# Mutating a nanobody against a stress responsive A/B barrel protein

The target was a stress responsive A/B barrel domain-containing protein, possibly represented by just one domain.

Target sequence: MITHIVFFKLMDRSSRNIEKARDVLLSMSGKIPQLRHLEVGVDVLRSERSYDLALVTKFDSLEDLQAYQAHPVHVDVTKYIASVIESAVAVDYESEI

Starting nanobody: QVQLQESGGGLVQAGGSLRVSCAASGRTSILNEMAWFRQAPGKEREFLAAMDRDGNTKYGDSVRGRFTISRDYAKNSVDLQLDGLRPEDTAVYYCAANIYDLLSTNPGVYLYWGQGTQVTVSS

The two are predicted to dock like this:
């Protein structure tokens, strides 16, 4: 199983904008067959090194991760996310769950 | 906001070479993969080459060994050197960009596109 984690930092870091981005990410729930797990968290520590949002997703394989990224629902969500983020970082790793 | 602008297209004889270039402007700090596609009339867009921010590359099978992708990360530009051109290489050449780093061959993944530059190869 592949775990795909992305941290996002928004250009405008107000609570309203963070919550909207969270809701847009969560809107993928139940719409993409390869997406085995979807979690979106809002950072609560708000330290200098903190990002604003965490996306945690799981897939059966790298092939399924690539299918998820090409899925029209994900493409639309990514268009919105790209319009509001300052930066993003990602980690992809193999996991049993 | 990201804008992509292609240049360097034109008319060339079979066996010749061209270099097409793509300049990115706007919020280019979010870009990772930059890629080239082409589209001949009545055909679907065909993947040619991609390069990510780390310099990893992928080439389409039909152009492997003839086309070479390069990037200038400081200027957020990507070039495609087209060597050994044939009449069947005649197409509009499109630059594309994305925030992902998986070197995707699927045009549907790419978020930003240029308007294209025409390459015409005469016999």
């Amino acid at each position: 199983m592949i775990t795909h984690i992305v941290f996002f930092k928004l250009m405008d870091r107000s609570s309203r904008n963070i919550e909207k981005a969270r809701d847009v990410l969560l809107s993928m729930s139940g719409k993409i067959p390869q997406l085995r797990h979807l979690e979106v968290g809002v950072d609560v520590l708000r330290s200098e090194r903190s990002y604003d949002l965490a996306l945690v997703t799981k897939f059966d394989s790298l092939e399924d991760l690539q299918a998820y990224q090409a899925h029209p629902v994900h493409v639309d969500v990514t268009k919105y996310i790209a319009s509001v983020i300052e930066s993003a970082v990602a980690v992809d790793y193999e996991s049993e769950i | 906001q990201v804008q992509l602008q292609e240049s360097g297209g034109g008319l060339v004889q079979a066996g010749g070479s061209l270099r097409v270039s793509c300049a990115a402007s706007g919020r280019t700090s979010i870009l990772n993969e930059m890629a080239w596609f082409r589209q001949a009339p009545g055909k679907e867009r065909e993947f040619l080459a991609a390069m990510d921010r780390d310099g990893n590359t992928k080439y389409g099978d039909s152009v492997r060994g003839r086309f070479t992708i390069s990037r200038d990360y400081a200027k957020n530009s990507v070039d495609l050197q087209l060597d050994g051109l044939r009449p069947e290489d005649t197409a509009v050449y499109y630059c594309a960009a994305n925030i992902y780093d998986l070197l995707s061959t699927n045009p549907g993944v790419y978020l930003y596109w240029g308007q294209g530059t025409q390459v015409t190869v005469s016999s």

The target's site was mostly helical, spanning residues from Leu62 to Ser83. It also included Met11 and Ile85 in loops, and His4, Glu86, Ala90 and Asp92 in strands.

All structures and binding outcomes here were predictions from interface modeling, not measurements. Numbering runs sequentially along each chain, with no antibody scheme. Each round mutated the baseline, the best design so far, beginning with a nanobody that could not be placed reliably on the target.

## Round 1: p.Arg27Val and p.Ser29His

Together, p.Arg27Val and p.Ser29His in the binder's CDR1 were predicted to be harmful and were dropped. They removed a positive charge and added a ring, but neither design had a dependable pose to explain the result.

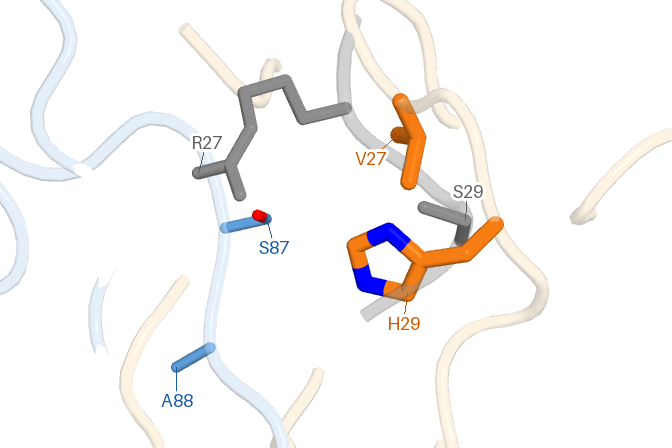
Mutations p.Arg27Val and p.Ser29His, with the old binder laid onto the new pose, old side chains gray, new ones orange, and target Ser87 and Ala88 blue. The close-ups each come from a single predicted structure, whose polar contacts are dashed; the text counts only contacts that most of the models share.

## Round 2: p.Arg27Ser

With p.Arg27Ser alone, predicted binding was reduced. A small polar group replaced a long cationic one, but placement remained too uncertain to blame any contact. The starting design stayed the baseline.

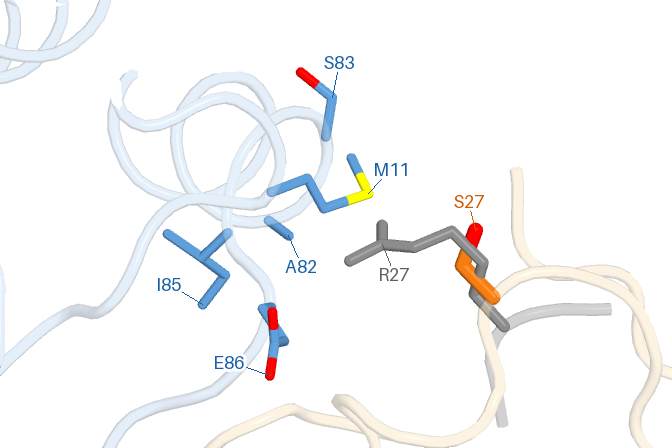
Mutation p.Arg27Ser with target Met11, Ala82, Ser83, Ile85 and Glu86.

## Round 3: p.Gly108Arg

The CDR3 mutation p.Gly108Arg improved predicted binding and was carried forward. The nanobody now had a credible pose, although Arg108 only grazed target Ala70 and Val75. Such light contact explained little; replacing a flexible glycine may instead have restricted the loop's shape.

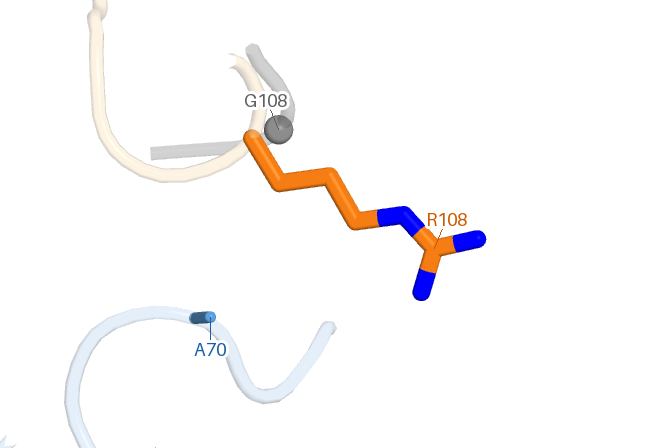
Mutation p.Gly108Arg with target Ala70.

## Round 4: p.Leu111Ile

The variant carrying p.Leu111Ile in CDR3 was predicted to bind better and became the baseline. Leucine had rested against target Thr78, whereas isoleucine reached both Thr78 and Lys79. Elsewhere, binder Tyr100 lost its packing against target Gln69. Moving the side-chain branch nearer the backbone may have fitted the nonpolar parts of this helix more closely.

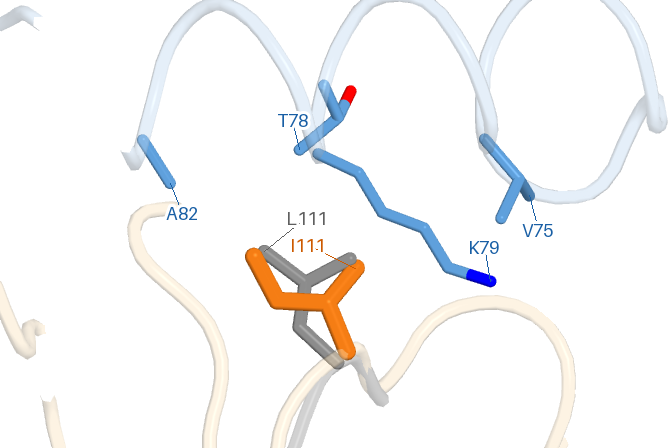
Mutation p.Leu111Ile with target Val75, Thr78, Lys79 and Ala82.

## Round 5: p.Arg27Tyr

Predicted binding fell with p.Arg27Tyr, so arginine stayed. Binder Arg27 had lain against target Met11 and hydrogen-bonded to the backbone of Ala82 and Ile85. Tyrosine packed against Met11 and Glu86 without those bonds, and binder Leu102 lost its packing on target Leu65. Aromatic contact apparently could not replace arginine's hydrogen-bond donors, which suit the exposed carbonyls typical of a helix end.

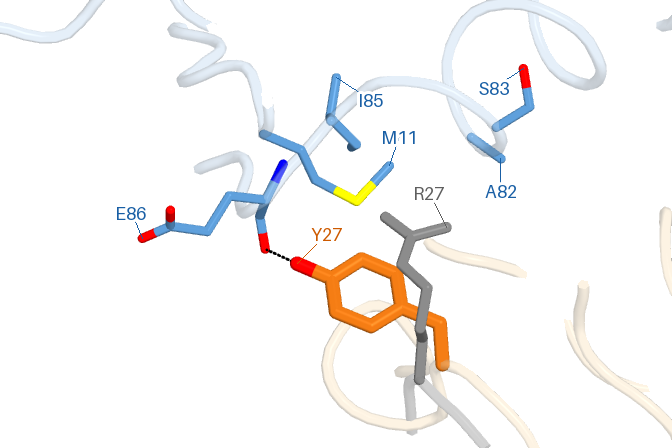
Mutation p.Arg27Tyr with target Met11, Ala82, Ile85 and Glu86.

## Round 6: p.Asn98Phe and p.Arg108Gln

The CDR3 pair p.Asn98Phe and p.Arg108Gln scored below the baseline and was discarded. Both positions kept their marginal contacts, 98 with target Thr78 and 108 with Ala70 and Val75. However, binder Tyr100 traded target His74 and Thr78 for Val6, and binder Leu102 lost its packing against target Leu65. This suggested a loop rearrangement, which either mutation could have caused.

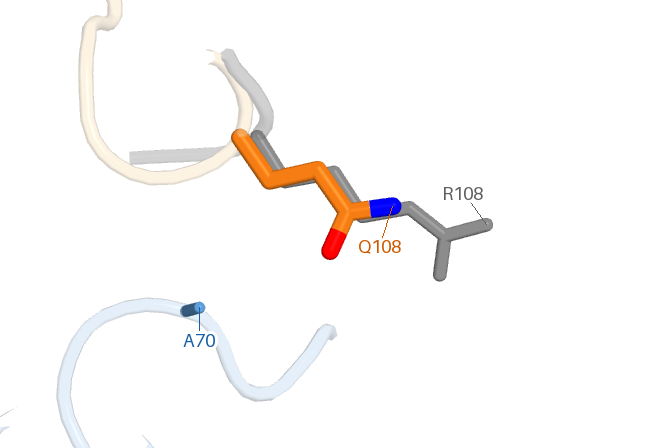
Mutation p.Arg108Gln with target Ala70.

## Round 7: p.Arg27Thr and p.Ile111Val

Combining p.Arg27Thr with p.Ile111Val was predicted to be very harmful, and the baseline stood. No reliable pose remained. The shorter side chains may have weakened both Arg27's hold on the target backbone and Ile111's packing against target Thr78 and Lys79, but their effects could not be separated.

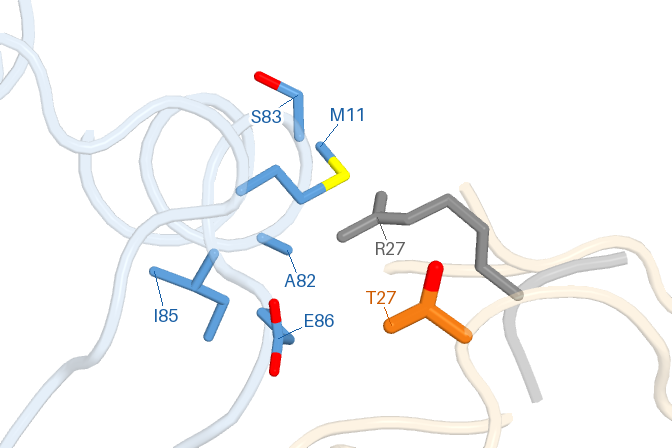
Mutation p.Arg27Thr with target Met11, Ala82 and Ile85.

## Round 8: p.Tyr112Pro

In CDR3, p.Tyr112Pro sharply reduced predicted binding and was rejected. Tyrosine had only brushed target Ala82, yet the variant could not be confidently placed. Proline restricts the backbone and lacks an amide hydrogen, so it may have distorted the base of the loop. A residue with little target contact can still matter.

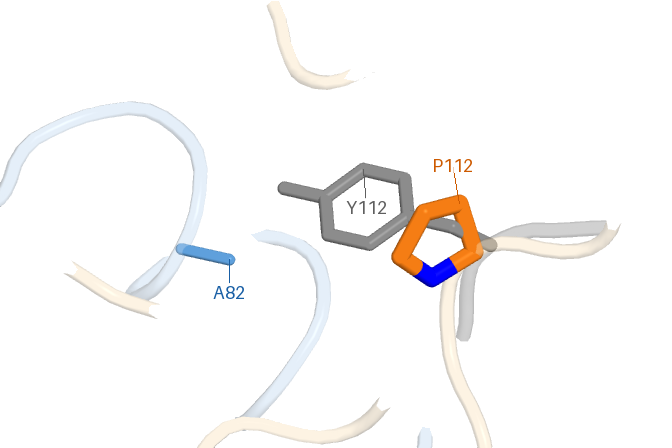
Mutation p.Tyr112Pro with target Ala82.

## Round 9: p.Ile99Lys

The p.Ile99Lys variant scored far below the baseline and was set aside. Ile99 in CDR3 had packed against target Thr78 and Ala82; with lysine, the pose became uncertain. That largely nonpolar patch probably offered little compensation for drawing a charge out of water.

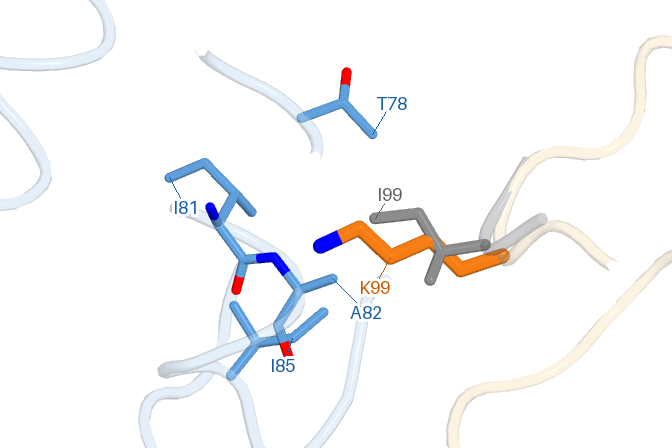
Mutation p.Ile99Lys, with the variant laid onto the earlier design's pose, and target Thr78, Ile81, Ala82 and Ile85.

## Round 10: p.Arg27Val

With p.Arg27Val on its own, the nanobody was predicted to bind much worse, and arginine was retained. Valine scarcely reached target Met11, and its side chain could not hydrogen-bond to the backbone of Ala82 or Ile85. New packing between binder Leu102 and target Gln66 apparently did not offset these losses.

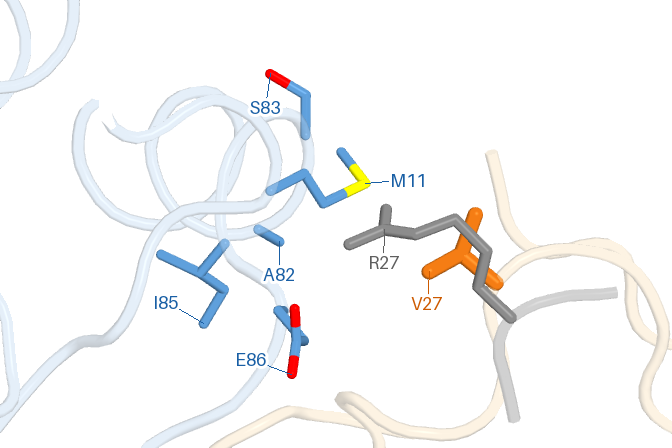
Mutation p.Arg27Val with target Met11, Ala82 and Ile85.

## Round 11: p.Tyr100Glu

The CDR3 mutation p.Tyr100Glu was predicted to be helpful and joined the baseline. Tyrosine had leaned on target His74 and Thr78. Glutamate instead hydrogen-bonded to Gln69 and His74 while packing against Gln69. Both target side chains can donate hydrogen bonds, so a carboxylate plausibly suited this polar spot better than a bulky ring.

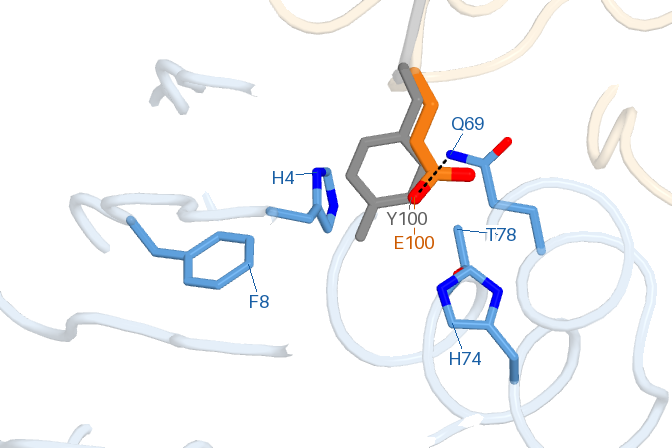
Mutation p.Tyr100Glu with target His4, Phe8, Gln69, His74 and Thr78.

## Round 12: p.Ile30Trp, p.Asn98Ser and p.Val109Leu

Introduced together, p.Ile30Trp, p.Asn98Ser and p.Val109Leu greatly reduced predicted binding, and none was kept. Binder Ile30 had packed against target Ala82 and Ile85, and binder Val109 against Gln69 and Ala70, while binder Asn98 had skimmed Thr78. The variant had no trustworthy pose. Crowding by tryptophan or leucine was plausible, but no single mutation could be blamed.

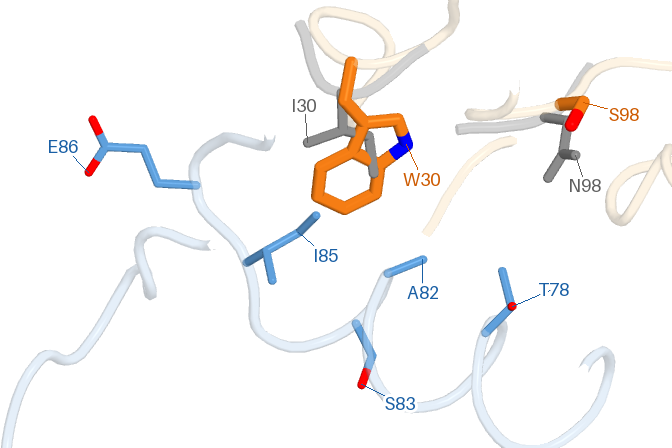
Mutations p.Ile30Trp and p.Asn98Ser with target Thr78, Ala82 and Ile85.

## Round 13: p.Leu31Ile and p.Val109Ala

The design with p.Leu31Ile and p.Val109Ala scored above the baseline and replaced it. Position 31 in CDR1 had no lasting target contact before or after, and Ala109 preserved valine's packing against target Gln69 and Ala70. The backbone of binder Leu102 gained a hydrogen bond to target Gln66. Either mutation might have let CDR3 settle differently.

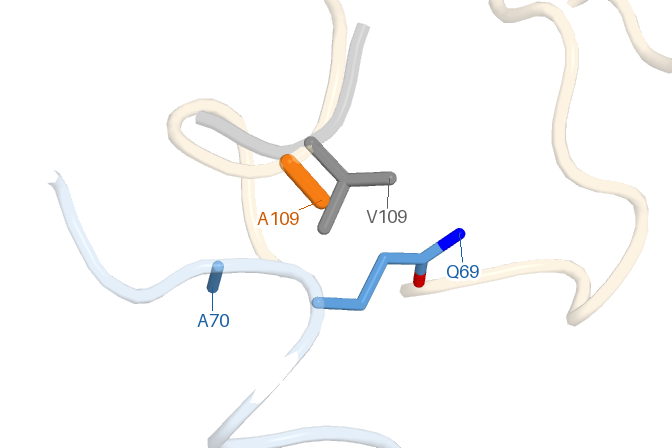
Mutation p.Val109Ala with target Gln69 and Ala70.

## Round 14: p.Ser104Thr

After p.Ser104Thr in CDR3, predicted binding was essentially unchanged, so serine stayed. Serine had lightly touched target Gln66 and Gln69, and threonine grazed only Gln69. The extra methyl group seemed to add nothing useful.

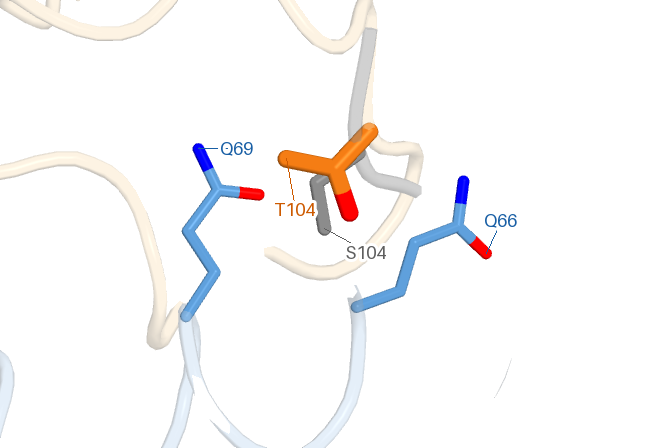
Mutation p.Ser104Thr with target Gln66 and Gln69.

## Round 15: p.Glu33Thr, p.Lys58Asp and p.Ser104Asn

The combination of p.Glu33Thr, p.Lys58Asp and p.Ser104Asn improved predicted binding, and all three were carried forward. Unlike serine, Asn104 packed against target Gln66 and hydrogen-bonded to its backbone and to Gln69. Binder Leu103 took over Leu102's backbone hydrogen bond to Gln66, and Leu102 stopped packing against Gln69.

Position 33 in CDR1 lost a faint contact with target Gln69, while position 58 in CDR2 made no steady contact either way. Asparagine's amide, both donor and acceptor, offered the most visible explanation, but no variant isolated it.

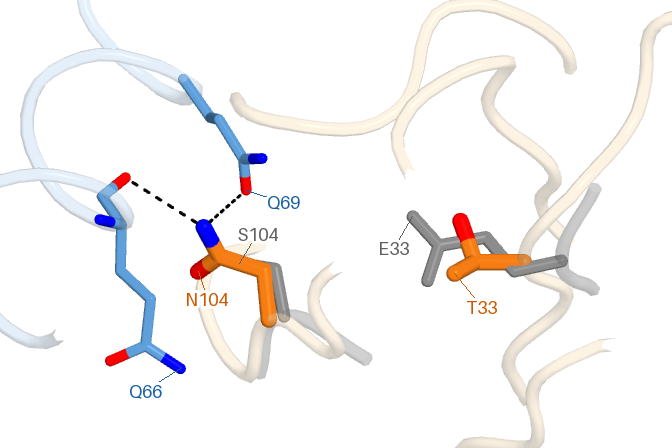
Mutations p.Ser104Asn and p.Glu33Thr with target Gln66 and Gln69.

## Round 16: p.Arg27Ser and p.Ser29Thr

Pairing p.Arg27Ser with p.Ser29Thr was predicted to be harmful, and the baseline held. Ser27 lost arginine's contacts with target Met11, Ala82 and Ile85, while Thr29, like serine before it, only brushed target Glu86. The loss of arginine was the likelier cause, given the earlier single mutations there.

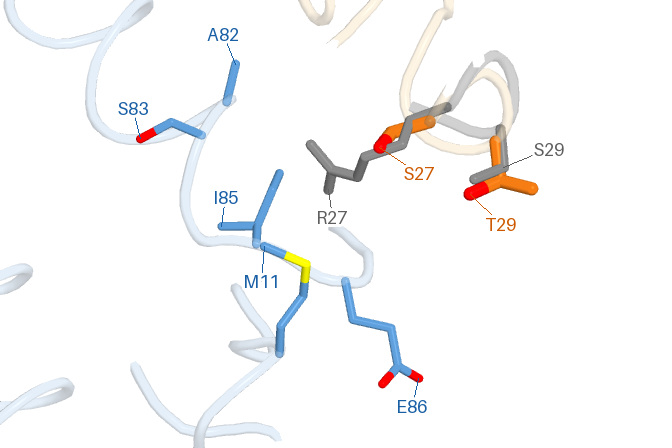
Mutations p.Arg27Ser and p.Ser29Thr with target Met11, Ala82, Ile85 and Glu86.

## The resulting design

The best design came from round 15 and was predicted to bind far better than the start, with a confidently modeled interface. It carried p.Leu31Ile, p.Glu33Thr, p.Lys58Asp, p.Tyr100Glu, p.Ser104Asn, p.Gly108Arg, p.Val109Ala and p.Leu111Ile.

Final sequence: QVQLQESGGGLVQAGGSLRVSCAASGRTSIINTMAWFRQAPGKEREFLAAMDRDGNTDYGDSVRGRFTISRDYAKNSVDLQLDGLRPEDTAVYYCAANIEDLLNTNPRAYIYWGQGTQVTVSS

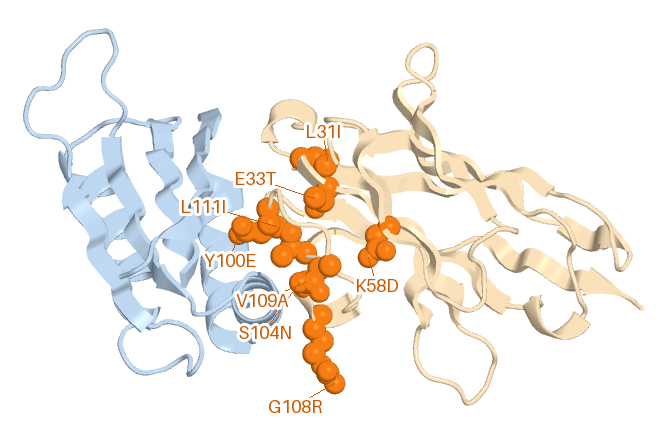
The whole final complex, with the target pale blue, the binder pale orange, and side chains that differ from the start as orange spheres.

## What this target wants from a binder

In CDR1, the predictions favored Arg27, a long hydrogen-bond donor reaching target Met11 and the backbone of Ala82 and Ile85. Every variant that replaced it scored below its baseline. They also favored branched nonpolar side chains along the target stretch from Thr78 to Ile85, supplied by binder Ile30, Ile99 and Ile111.

Around target Gln66, Gln69 and His74, the predictions favored polar partners: binder Glu100 and, with less certain credit, Asn104. Binder Leu102 added packing against target Leu65 and Gln66, the backbone of binder Leu103 bonded to Gln66, and binder Asn106 and Ala109 covered target Ala70. Arginine was preferred to glycine at binder position 108 despite little contact. Binder Asp101 remained near the like-charged target Asp92, a possible repulsion that went untested.

The predictions disfavored lysine at binder position 99 and proline at 112. Larger side chains at 30, 98 and 109, glutamine at 108 and valine at 111 appeared only in combinations that fared poorly, making them less certain things to avoid.